Changing a nanobody's interface with a gamma-butyrobetaine dioxygenase-like protein

The starting design is a 113-residue nanobody that sits against helices and neighbouring loops of its target, a gamma-butyrobetaine dioxygenase-like protein from Oscarella lobularis.

The target, possibly a single domain of that protein: MTVQSTSDPSHLAYTSGTLTLHVDFPTIAYSPEFQIFHCIHQVSGSDAGSTWYCDGFAAAHHLKREYPKAFRILSEYKCYNRDVGTDYIAYDSICWHPILRLDRFGELEGIFLSNHMRGDRFSVKAKDELFHWYEAYYRFMRLLHDHERFLVRVKLQPGEIVVFDNLRVMHGRPEFELKNDEKRHIELIYCDTDSVYANARSLASAK

The starting binder: EVQLVESGGGVVQPGGSLRLSCVASRISYTLEFVAWYRQTPGNQRDWLATIAIDGITMYADSVKGRFTVSRDNAKNTVYLQMNSLRPEDTALYYCRDYLYDYWGQGTLVTVSS

Backbone model:
């Protein structure tokens, strides 16, 4: 059930470079949990136009087992996220999140990582702690991009749809070249998690 | 397809100084978490120093006090200032960016009289 829908601009020249694994909207306090990709147009070639996906919770649990100090650092320190744009309207969104948000029981609740929207400000200023944050951050980034463990590569074809949890499943894309004035067009839809759960409870109560 | 490019190597006498530079081969790639390493023939690369995008640094004990890593974010460049050079500092010097684990080809430093 769709609560909210958006579309992405089809300006492929802006998006042909590598986009590292990230979640959308780390710049707002209550990021959408459900994201839907709908492929409208795809570029030719076997590798061009692929999308990366990674179960960020699986990678984070691996981080916790092998590097528990790094996991703790990424869950305790908040960092600055900022997005400034003029796609349809001018906007300047700012929000502070830990990379790994835990619930009150210490279980993963969400991942708020976007290397292209991450700022350079933190909830702590001690130099040694900030250096350890950078060590933890880039250790996690490299784990996410480990092609043999956590990363799945999918080239969507026209008419195909992917639905995923935006706070758990990270997405990105390798660099690609545009040929013959081709356009890559992916429509994006975001669902409000409160509406999804409210409708699920209503349906479960019906006879 | 991004490579790092080191420069500033050369021949210097003991006690001298050199400044190495590290840039990315593509202007669009921002250096973020960068380390310097060195390698002598037949040995593994030794870590020397690391610098984060906000200027926080860490050094190996072997070079602490003699080498300084720094960066100029406006130029997207990381430097290694090497002072009080010794013959044992003769090596091929590399920079590494941790984001995608990119390396350079190295710049040779020779310390000899």
């Amino acid at each position: 059930m769709t609560v909210q829908s958006t579309s992405d601009p089809s300006h492929l020249a802006y998006t042909s470079g590598t986009l590292t694994l990230h979640v959308d909207f780390p710049t707002i306090a209550y990021s959408p949990e459900f994201q839907i990709f709908h492929c409208i147009h795809q570029v030719s070639g076997s590798d061009a136009g692929s999308t990366w996906y990674c179960d960020g919770f699986a990678a984070a649990h691996h981080l916790k087992r092998e590097y528990p100090k790094a996991f703790r650092i990424l869950s305790e320190y908040k960092c600055y996220n900022r997005d400034v744009g003029t796609d349809y309207i001018a906007y300047d969104s700012i929000c502070w999140h830990p990379i790994l948000r835990l619930d009150r029981f210490g279980e993963l609740e969400g991942i708020f990582l976007s290397n292209h929207m991450r700022g350079d400000r933190f909830s702590v200023k001690a130099k040694d702690e900030l250096f350890h944050w950078y060590e933890a951050y880039y250790r996690f980034m490299r784990l996410l991009h480990d092609h043999e463990r956590f990363l799945v590569r999918v080239k969507l074809q026209p008419g195909e749809i992917v639905v995923f949890d935006n706070l758990r499943v990270m997405h990105g894309r390798p660099e690609f070249e545009l040929k013959n004035d081709e356009k890559r067009h992916i429509e994006l839809i975001y669902c409000d998690t409160d509406s999804v759960y409210a409708n699920a409870r209503s349906l479960a109560s019906a006879k | 397809e991004v490579q790092l490019v080191e420069s500033g190597g050369g021949v210097v006498q003991p006690g001298g100084s050199l400044r190495l530079s590290c840039v990315a081969s593509r202007i669009s790639y921002t250096l973020e978490f960068v380390a310097w390493y060195r390698q002598t023939p037949g040995n593994q690369r030794d870590w020397l120093a690391t610098i984060a995008i906000d200027g926080i640094t860490m050094y190996a004990d072997s070079v602490k006090g003699r080498f300084t890593v720094s960066r100029d974010n406006a130029k997207n460049t990381v430097y290694l200032q090497m002072n009080s050079l010794r013959p044992e500092d003769t090596a091929l010097y590399y920079c590494r960016d941790y984001l995608y684990d990119y390396w350079g080809q190295g710049t040779l430093v020779t310390v000899s009289s």

Every structure and change in binding described here is computed, not measured. Numbering runs sequentially along each chain and follows no antibody scheme.

In the binder's CDR1 loop, Arg26 and Glu32 form salt bridges with target Glu175 and Arg118 respectively, while Phe33 lies against target Phe131, Tyr134, Glu135 and Tyr138. CDR2 covers target Lys127, Leu130, Phe131 and Tyr134, and CDR3 reaches target Met141 and Arg142.

1. Met58 in the binder's CDR2 rests on target Phe131. Is Met58Lys predicted to be the better binder? Yes, and it becomes the best design so far. Lysine keeps the contact, probably because its hydrocarbon stem can lie against a ring much as methionine does, but that does not explain the gain.

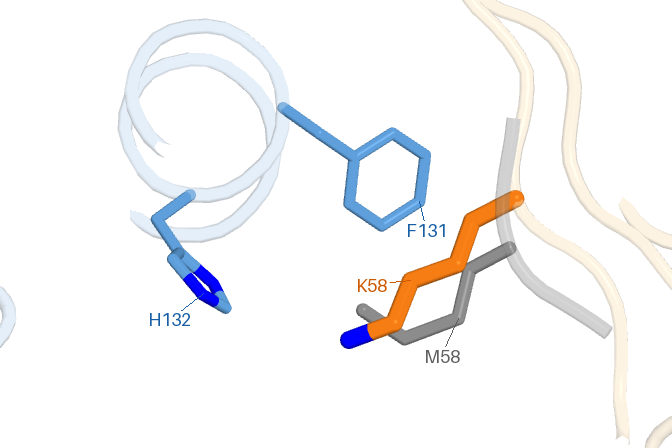
Met58Lys beside target Phe131 and His132, with the old side chain gray, the new one orange and target residues blue. The close-ups each come from a single predicted structure, whose polar contacts are dashed; the discussion ignores those that don't recur across predictions.

2. Binder Thr30, in CDR1, has no steady contact with the target. How would Thr30Arg change engagement? Predicted binding stays about the same, so threonine is kept. Despite its longer reach, arginine finds no lasting partner either.

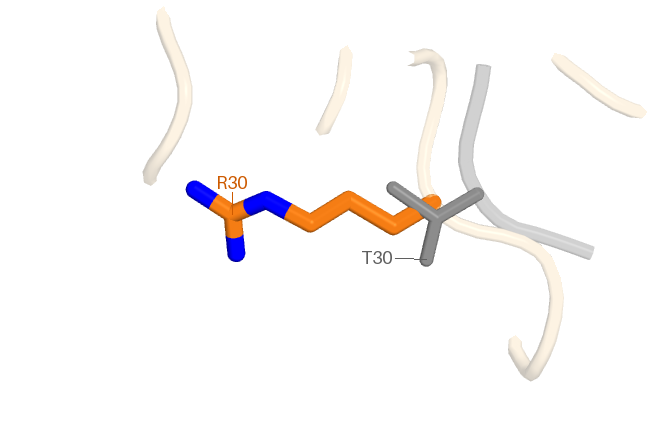
Thr30Arg, with no target residue near enough to be drawn.

3. Phe33Met replaces the CDR1 ring that meets target Phe131, Tyr134, Glu135 and Tyr138. Should we consider it a downgrade? No, it is predicted to be a lateral move, and it is not kept. Methionine holds all those contacts except target Phe131, suggesting that a flexible hydrophobic chain can stand in for the ring. Binder Tyr98 gains contact with target Tyr138, while binder Asp101 loses its salt bridge to target Arg142.

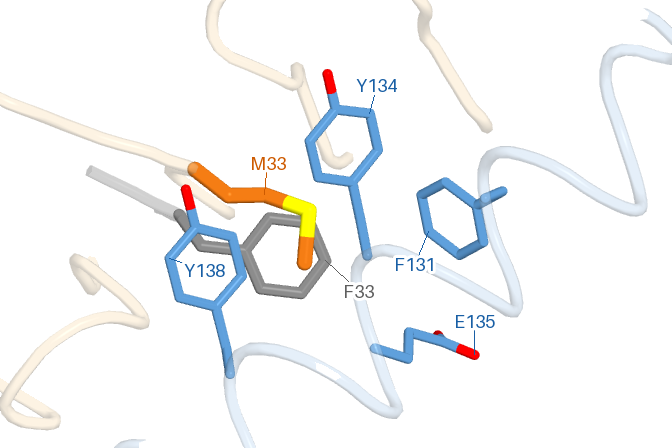
Phe33Met with target Phe131, Tyr134, Glu135 and Tyr138.

4. Binder Thr30 has no steady partner, binder Glu32 hydrogen-bonds to target Asn115 and Tyr138, and Ile56 in CDR2 lies on target Lys127, Leu130 and Phe131. Is Thr30Arg + Glu32Leu + Ile56Pro predicted to bind better? No, far worse. The model cannot place this mutant reliably. Lost hydrogen bonds or a CDR2 backbone constrained by proline could be responsible, but these effects are not separated.

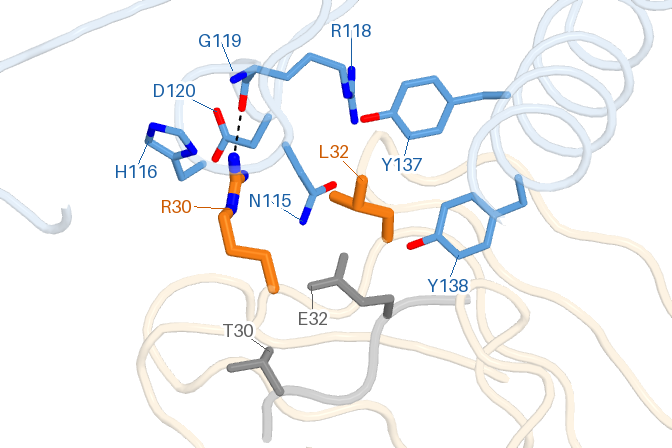
Glu32Leu and Thr30Arg near target Asn115, Arg118, Tyr137 and Tyr138.

5. Binder Arg26 pairs with target Glu175, binder Phe33 covers the target's aromatic patch, and the backbone of Tyr98 in CDR3 hydrogen-bonds to target Arg142. What would Arg26Gln + Phe33Thr + Tyr98Thr do to engagement? It greatly weakens predicted binding, and no dependable pose emerges. Removing a charge and two large rings together plausibly strips away too much of the interface.

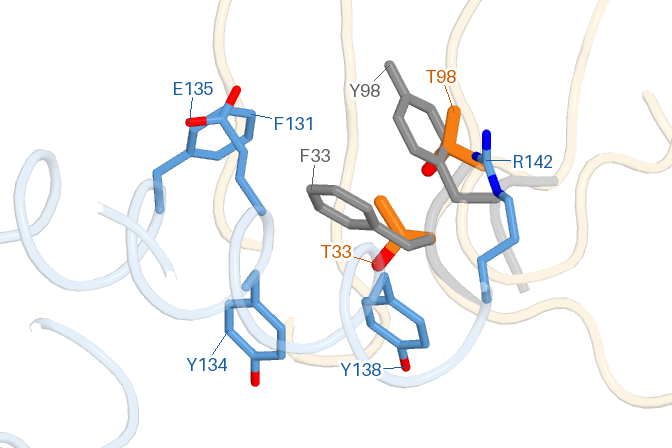
Phe33Thr and Tyr98Thr laid onto the earlier design's pose, with target Phe131, Tyr134, Tyr138 and Arg142.

6. Next to binder Phe33 on the aromatic patch, Ala52 and Asp54 in CDR2 both touch target Tyr134, the aspartate with a hydrogen bond. Is Phe33Met + Ala52Thr + Asp54Glu a step down? No, it is a predicted upgrade, and all three substitutions enter the best design so far. Binder Met33 meets target Phe131, Tyr134 and Tyr138, with a backbone hydrogen bond to the last, and binder Thr52 spans target Phe131 and Tyr134. Binder Glu54 keeps the hydrogen bond, touches target Asp120 and forms a salt bridge with target Arg118. Glutamate's extra reach and threonine's extra bulk may both help, though neither is tested alone.

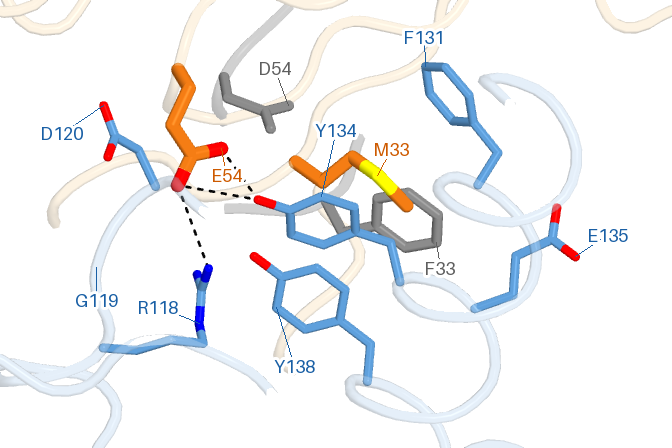
Phe33Met and Asp54Glu with target Arg118, Asp120, Phe131, Tyr134 and Tyr138.

7. Binder Met33 now lies across target Phe131, Tyr134 and Tyr138. Is Met33Ile predicted to be the better binder? No, it is far worse. Isoleucine loses target Phe131 and the backbone hydrogen bond to target Tyr138. Since phenylalanine and methionine both serve here, the site probably needs reach and tolerates branching next to the backbone poorly. That would also fit the earlier mutant carrying threonine.

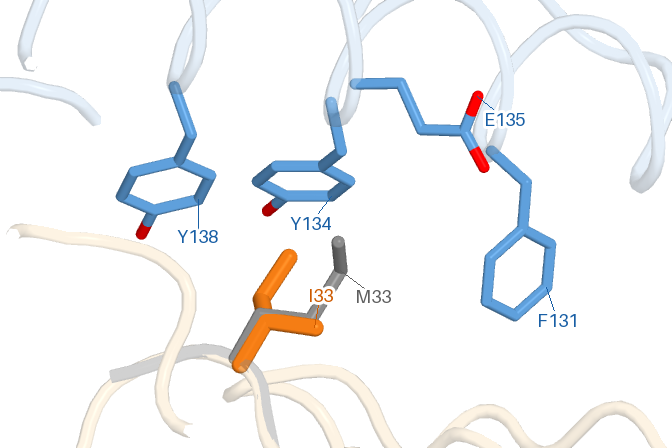
Met33Ile against target Phe131, Tyr134, Glu135 and Tyr138.

8. Binder Ile56 touches target Lys127, Leu130 and Phe131, binder Lys58 shares that phenylalanine, and binder Tyr98 contacts target Tyr138 and Arg142. How would Ile56Phe + Lys58Met + Tyr98Thr change engagement? The prediction is weaker binding. The new CDR2 side chains both touch target Phe131, but binder Met33 no longer does, and binder Thr98 keeps only the backbone bond to target Arg142. Lost ring packing and the reversal of the helpful Met58Lys may both contribute.

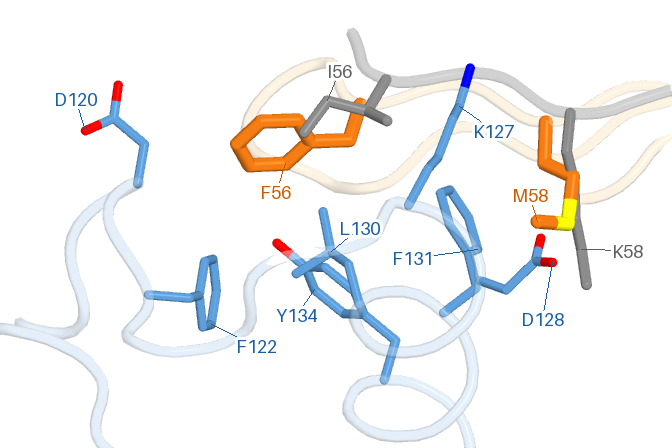
Ile56Phe and Lys58Met near target Asp120, Asp128, Leu130, Phe131 and Tyr134.

9. Binder Glu54 bridges to target Arg118, while in CDR3 Leu99 rests on target Tyr138 and Met141, and Tyr100 on target His145. Should Glu54Asp + Leu99Glu + Tyr100Val count as a downgrade? Yes, a large predicted one, with no trustworthy placement of the binder. A shorter acid, a charge on a hydrophobic surface and a missing ring could each play a part.

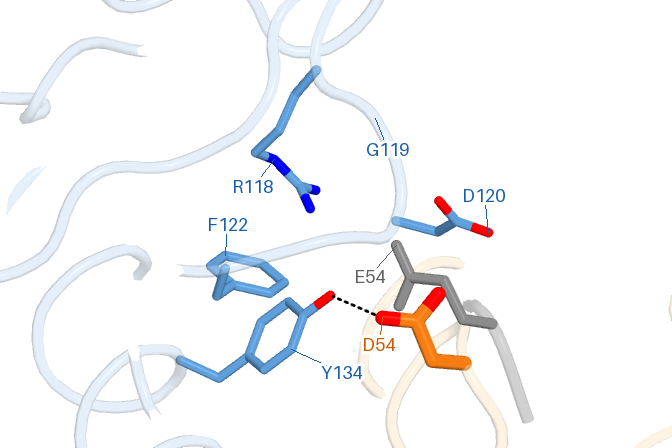
Glu54Asp with target Arg118, Asp120, Phe122 and Tyr134.

10. Binder Thr30 still lacks a partner, binder Glu32 hydrogen-bonds to target Asn115 and Tyr138, and Ile53 in CDR2 only grazes target Arg118 and Tyr138. Is Thr30Arg + Glu32Leu + Ile53Leu predicted to bind better? Yes, and this mutant becomes the best design so far. Binder Arg30 lies against target Asn115 and Arg118, bonding through its own backbone to the first and to the backbone of the second. Binder Leu32 meets target Arg118 and Tyr137, and binder Leu53 follows target Arg118, Gly119 and Asp120. Together they seem to fit this target loop more closely. Two of these substitutions also appear in mutant 4, which casts suspicion on its proline, although the surrounding sequence differs.

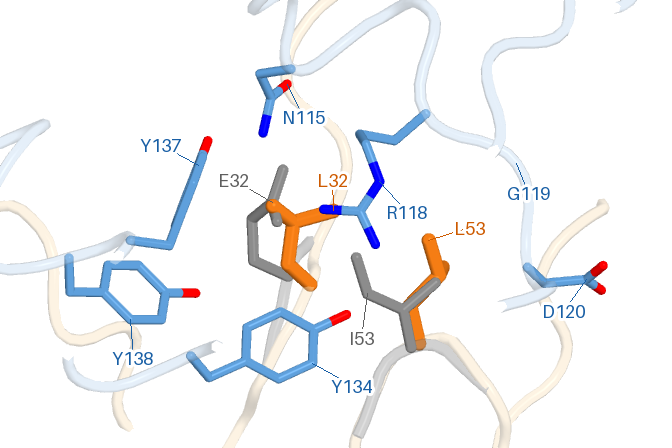
Glu32Leu and Ile53Leu, with the earlier binder laid onto the mutant's pose, beside target Asn115, Arg118, Gly119, Asp120 and Tyr137.

11. Binder Tyr98 leans on target Tyr138 and bonds through its backbone to target Arg142. How would Tyr98Lys alter engagement? Predicted binding falls sharply. Lysine hardly reaches target Tyr138, and the hydrogen bond disappears. The ring probably helps seat CDR3, and a positive charge near target Arg142 may add to the cost.

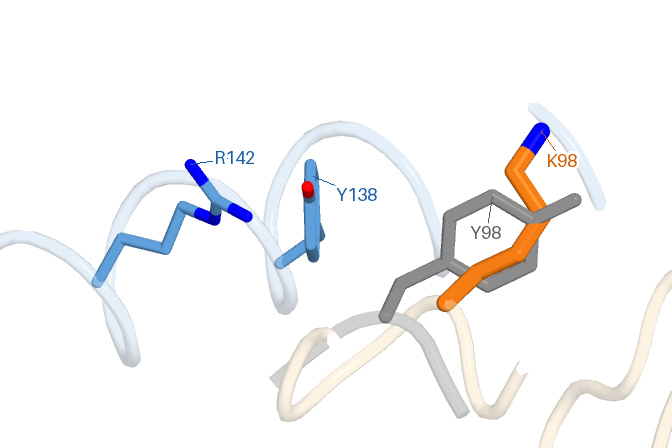
Tyr98Lys beside target Tyr138 and Arg142.

12. Binder Arg30 holds target Asn115 and Arg118, while binder Ile56 and Lys58 both touch target Phe131. Is Arg30Ile + Ile56Phe + Lys58Leu a downgrade from the best design so far? Yes, it is predicted to be much worse. The new CDR2 residues keep their predecessors' contacts, but binder Ile30 loses target Arg118, and binder Leu53 loses target Arg118 and Gly119. A looser hold on that loop is one likely cause.

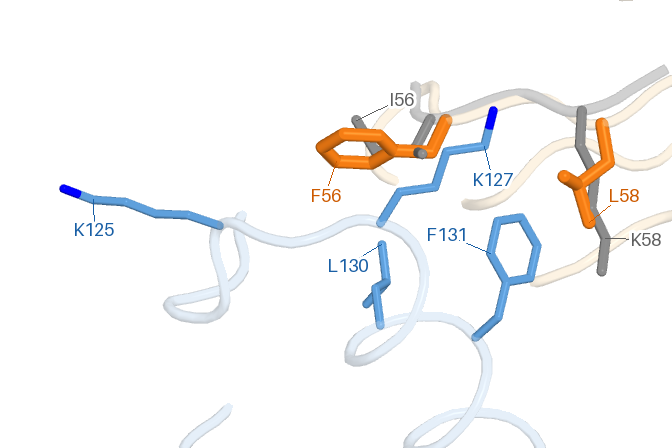
Ile56Phe and Lys58Leu with target Lys125, Lys127, Leu130 and Phe131.

13. Ser28 in CDR1 hydrogen-bonds to the backbone of target Thr18, binder Thr52 sits against target Leu130, Phe131 and Tyr134, and binder Tyr98 meets target Tyr138 and Arg142. Is Ser28Gly + Thr52Ile + Tyr98Met predicted to be the better binder? No, it fares far worse. Binder Ile52 keeps the same neighbours and binder Met98 still touches target Tyr138, but the hydrogen bonds from binder positions 28 and 98 are gone. Their loss, along with glycine's flexibility, may loosen both CDR1 and CDR3.

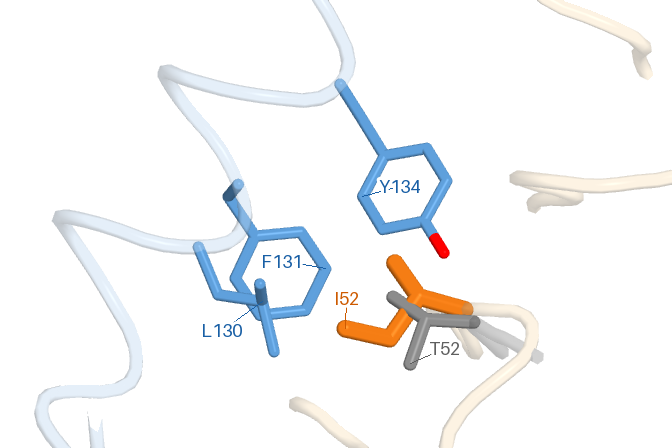
Thr52Ile against target Leu130, Phe131 and Tyr134.

14. Binder Ser28 and Arg30 bond to the target backbone at Thr18 and Arg118, and binder Thr52 lies on the helix around target Phe131. What would Ser28Gly + Arg30Ile + Thr52Ile do to engagement? It is predicted to weaken greatly. The binder takes a different pose, with its Gly28 free of steady contacts, its Ile30 backbone bonded to target Arg142 and its Ile52 reaching target Tyr138. The shift suggests that the original residues help set the binder's orientation.

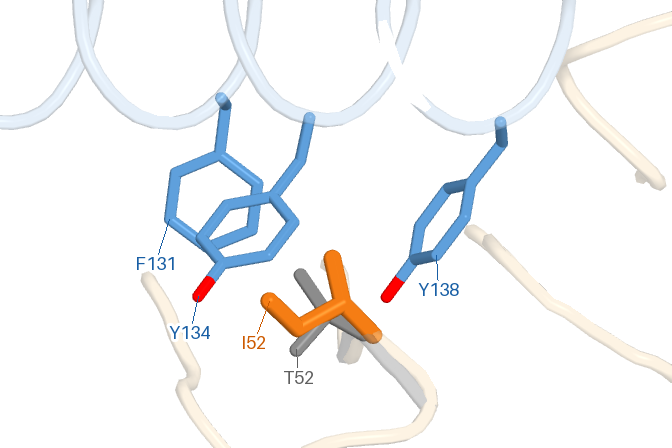
Thr52Ile, with the earlier binder laid onto the mutant's pose, near target Phe131, Tyr134 and Tyr138.

15. Thr50 and Lys58 in CDR2 touch target Phe131, and binder Leu99 covers target Tyr138 and Met141. Should we regard Thr50Trp + Lys58Val + Leu99Trp as a step down? Yes, predicted binding is worse. Binder Trp99 adds target Arg142 and His145, and binder Trp50 stays on target Phe131, but binder Val58 and Ile56 no longer reach that ring. The bulk at position 50 may crowd its neighbours away.

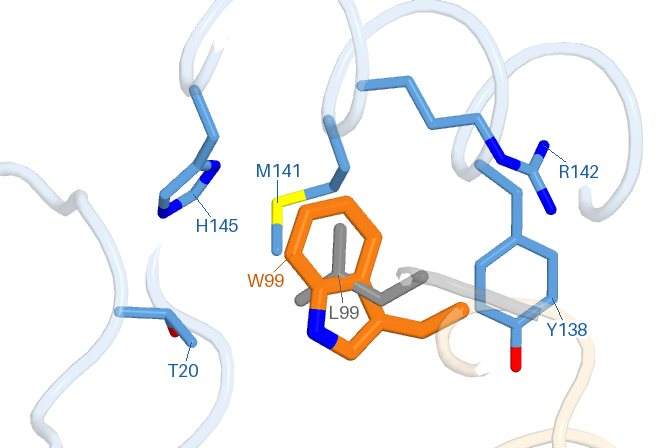
Leu99Trp among target Thr20, Tyr138, Met141, Arg142 and His145.

16. Binder Leu53 runs along target Arg118, Gly119 and Asp120. Is Leu53Phe predicted to bind better? No, it is comparable, and leucine stays. The ring keeps target Gly119 and Asp120 but loses Arg118, while CDR1 gains some contacts and sheds others. These exchanges apparently balance.

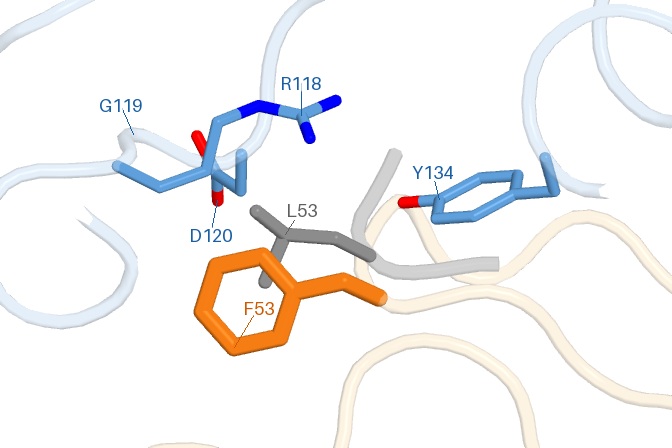
Leu53Phe beside target Arg118, Gly119, Asp120 and Tyr134.

17. Binder Ser28, Arg30 and Tyr98 make hydrogen bonds to target Thr18, Arg118 and Arg142 respectively. How would Ser28Gly + Arg30Ile + Tyr98Met change engagement? Computed binding is far weaker. Binder Gly28 has no steady partner, binder Ile30 touches only target His116, and binder Met98 just brushes target Tyr138. Releasing several anchors together is the likely reason, though their shares are unknown.

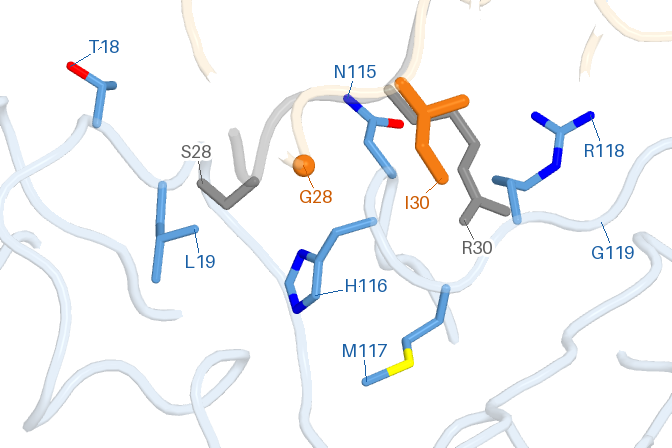
Arg30Ile and Ser28Gly near target Thr18, Asn115, His116 and Arg118.

The best design overall is mutant 10, which carries Thr30Arg + Glu32Leu + Phe33Met + Ala52Thr + Ile53Leu + Asp54Glu + Met58Lys. It is predicted to bind far better than the starting design, and its interface is modelled with confidence.

Its sequence: EVQLVESGGGVVQPGGSLRLSCVASRISYRLLMVAWYRQTPGNQRDWLATITLEGITKYADSVKGRFTVSRDNAKNTVYLQMNSLRPEDTALYYCRDYLYDYWGQGTLVTVSS

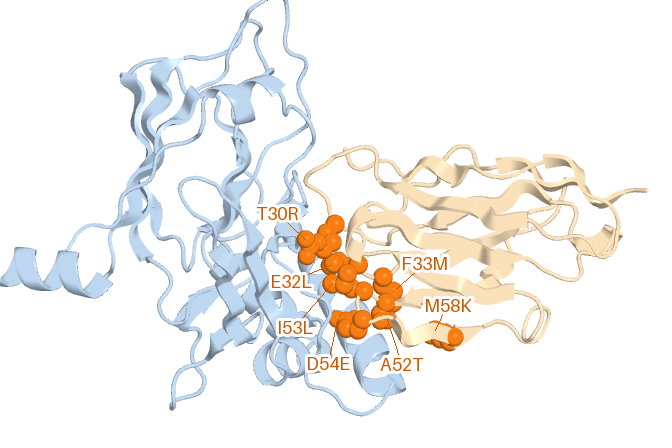
The whole final complex, with the target pale blue, the binder pale orange and the side chains that differ from the start as orange spheres.

What, then, does this target want from a binder? The predictions favor close coverage of the helical face carrying target Phe131, Tyr134 and Tyr138. On the binder, that means methionine or phenylalanine at 33 and tyrosine at 98, the two positions where a single substitution proves very costly. Around them the favored binder has threonine at 50 and 52, medium-sized hydrophobic side chains at 56 and 99, and lysine at 58, whose advantage the contacts leave unexplained.

The predictions also favor a hold on the target's stretch from Asn115 to Asp120, through binder Arg30, Leu32, leucine or phenylalanine at 53, and a glutamate at 54 long enough to reach target Arg118. These gains come in groups, and arginine at 30 makes no clear difference when tried alone. At the edge, binder Arg26 and Ser28 supply polar links to target Glu175 and Thr18.

The predictions disfavor a β-branched side chain at binder position 33 and the loss of tyrosine at 98. With less certainty, because the evidence comes from combined substitutions, they also disfavor glycine at 28, isoleucine at 30 or 52, proline or phenylalanine at 56, an acid at 99, and tryptophans at 50 and 99.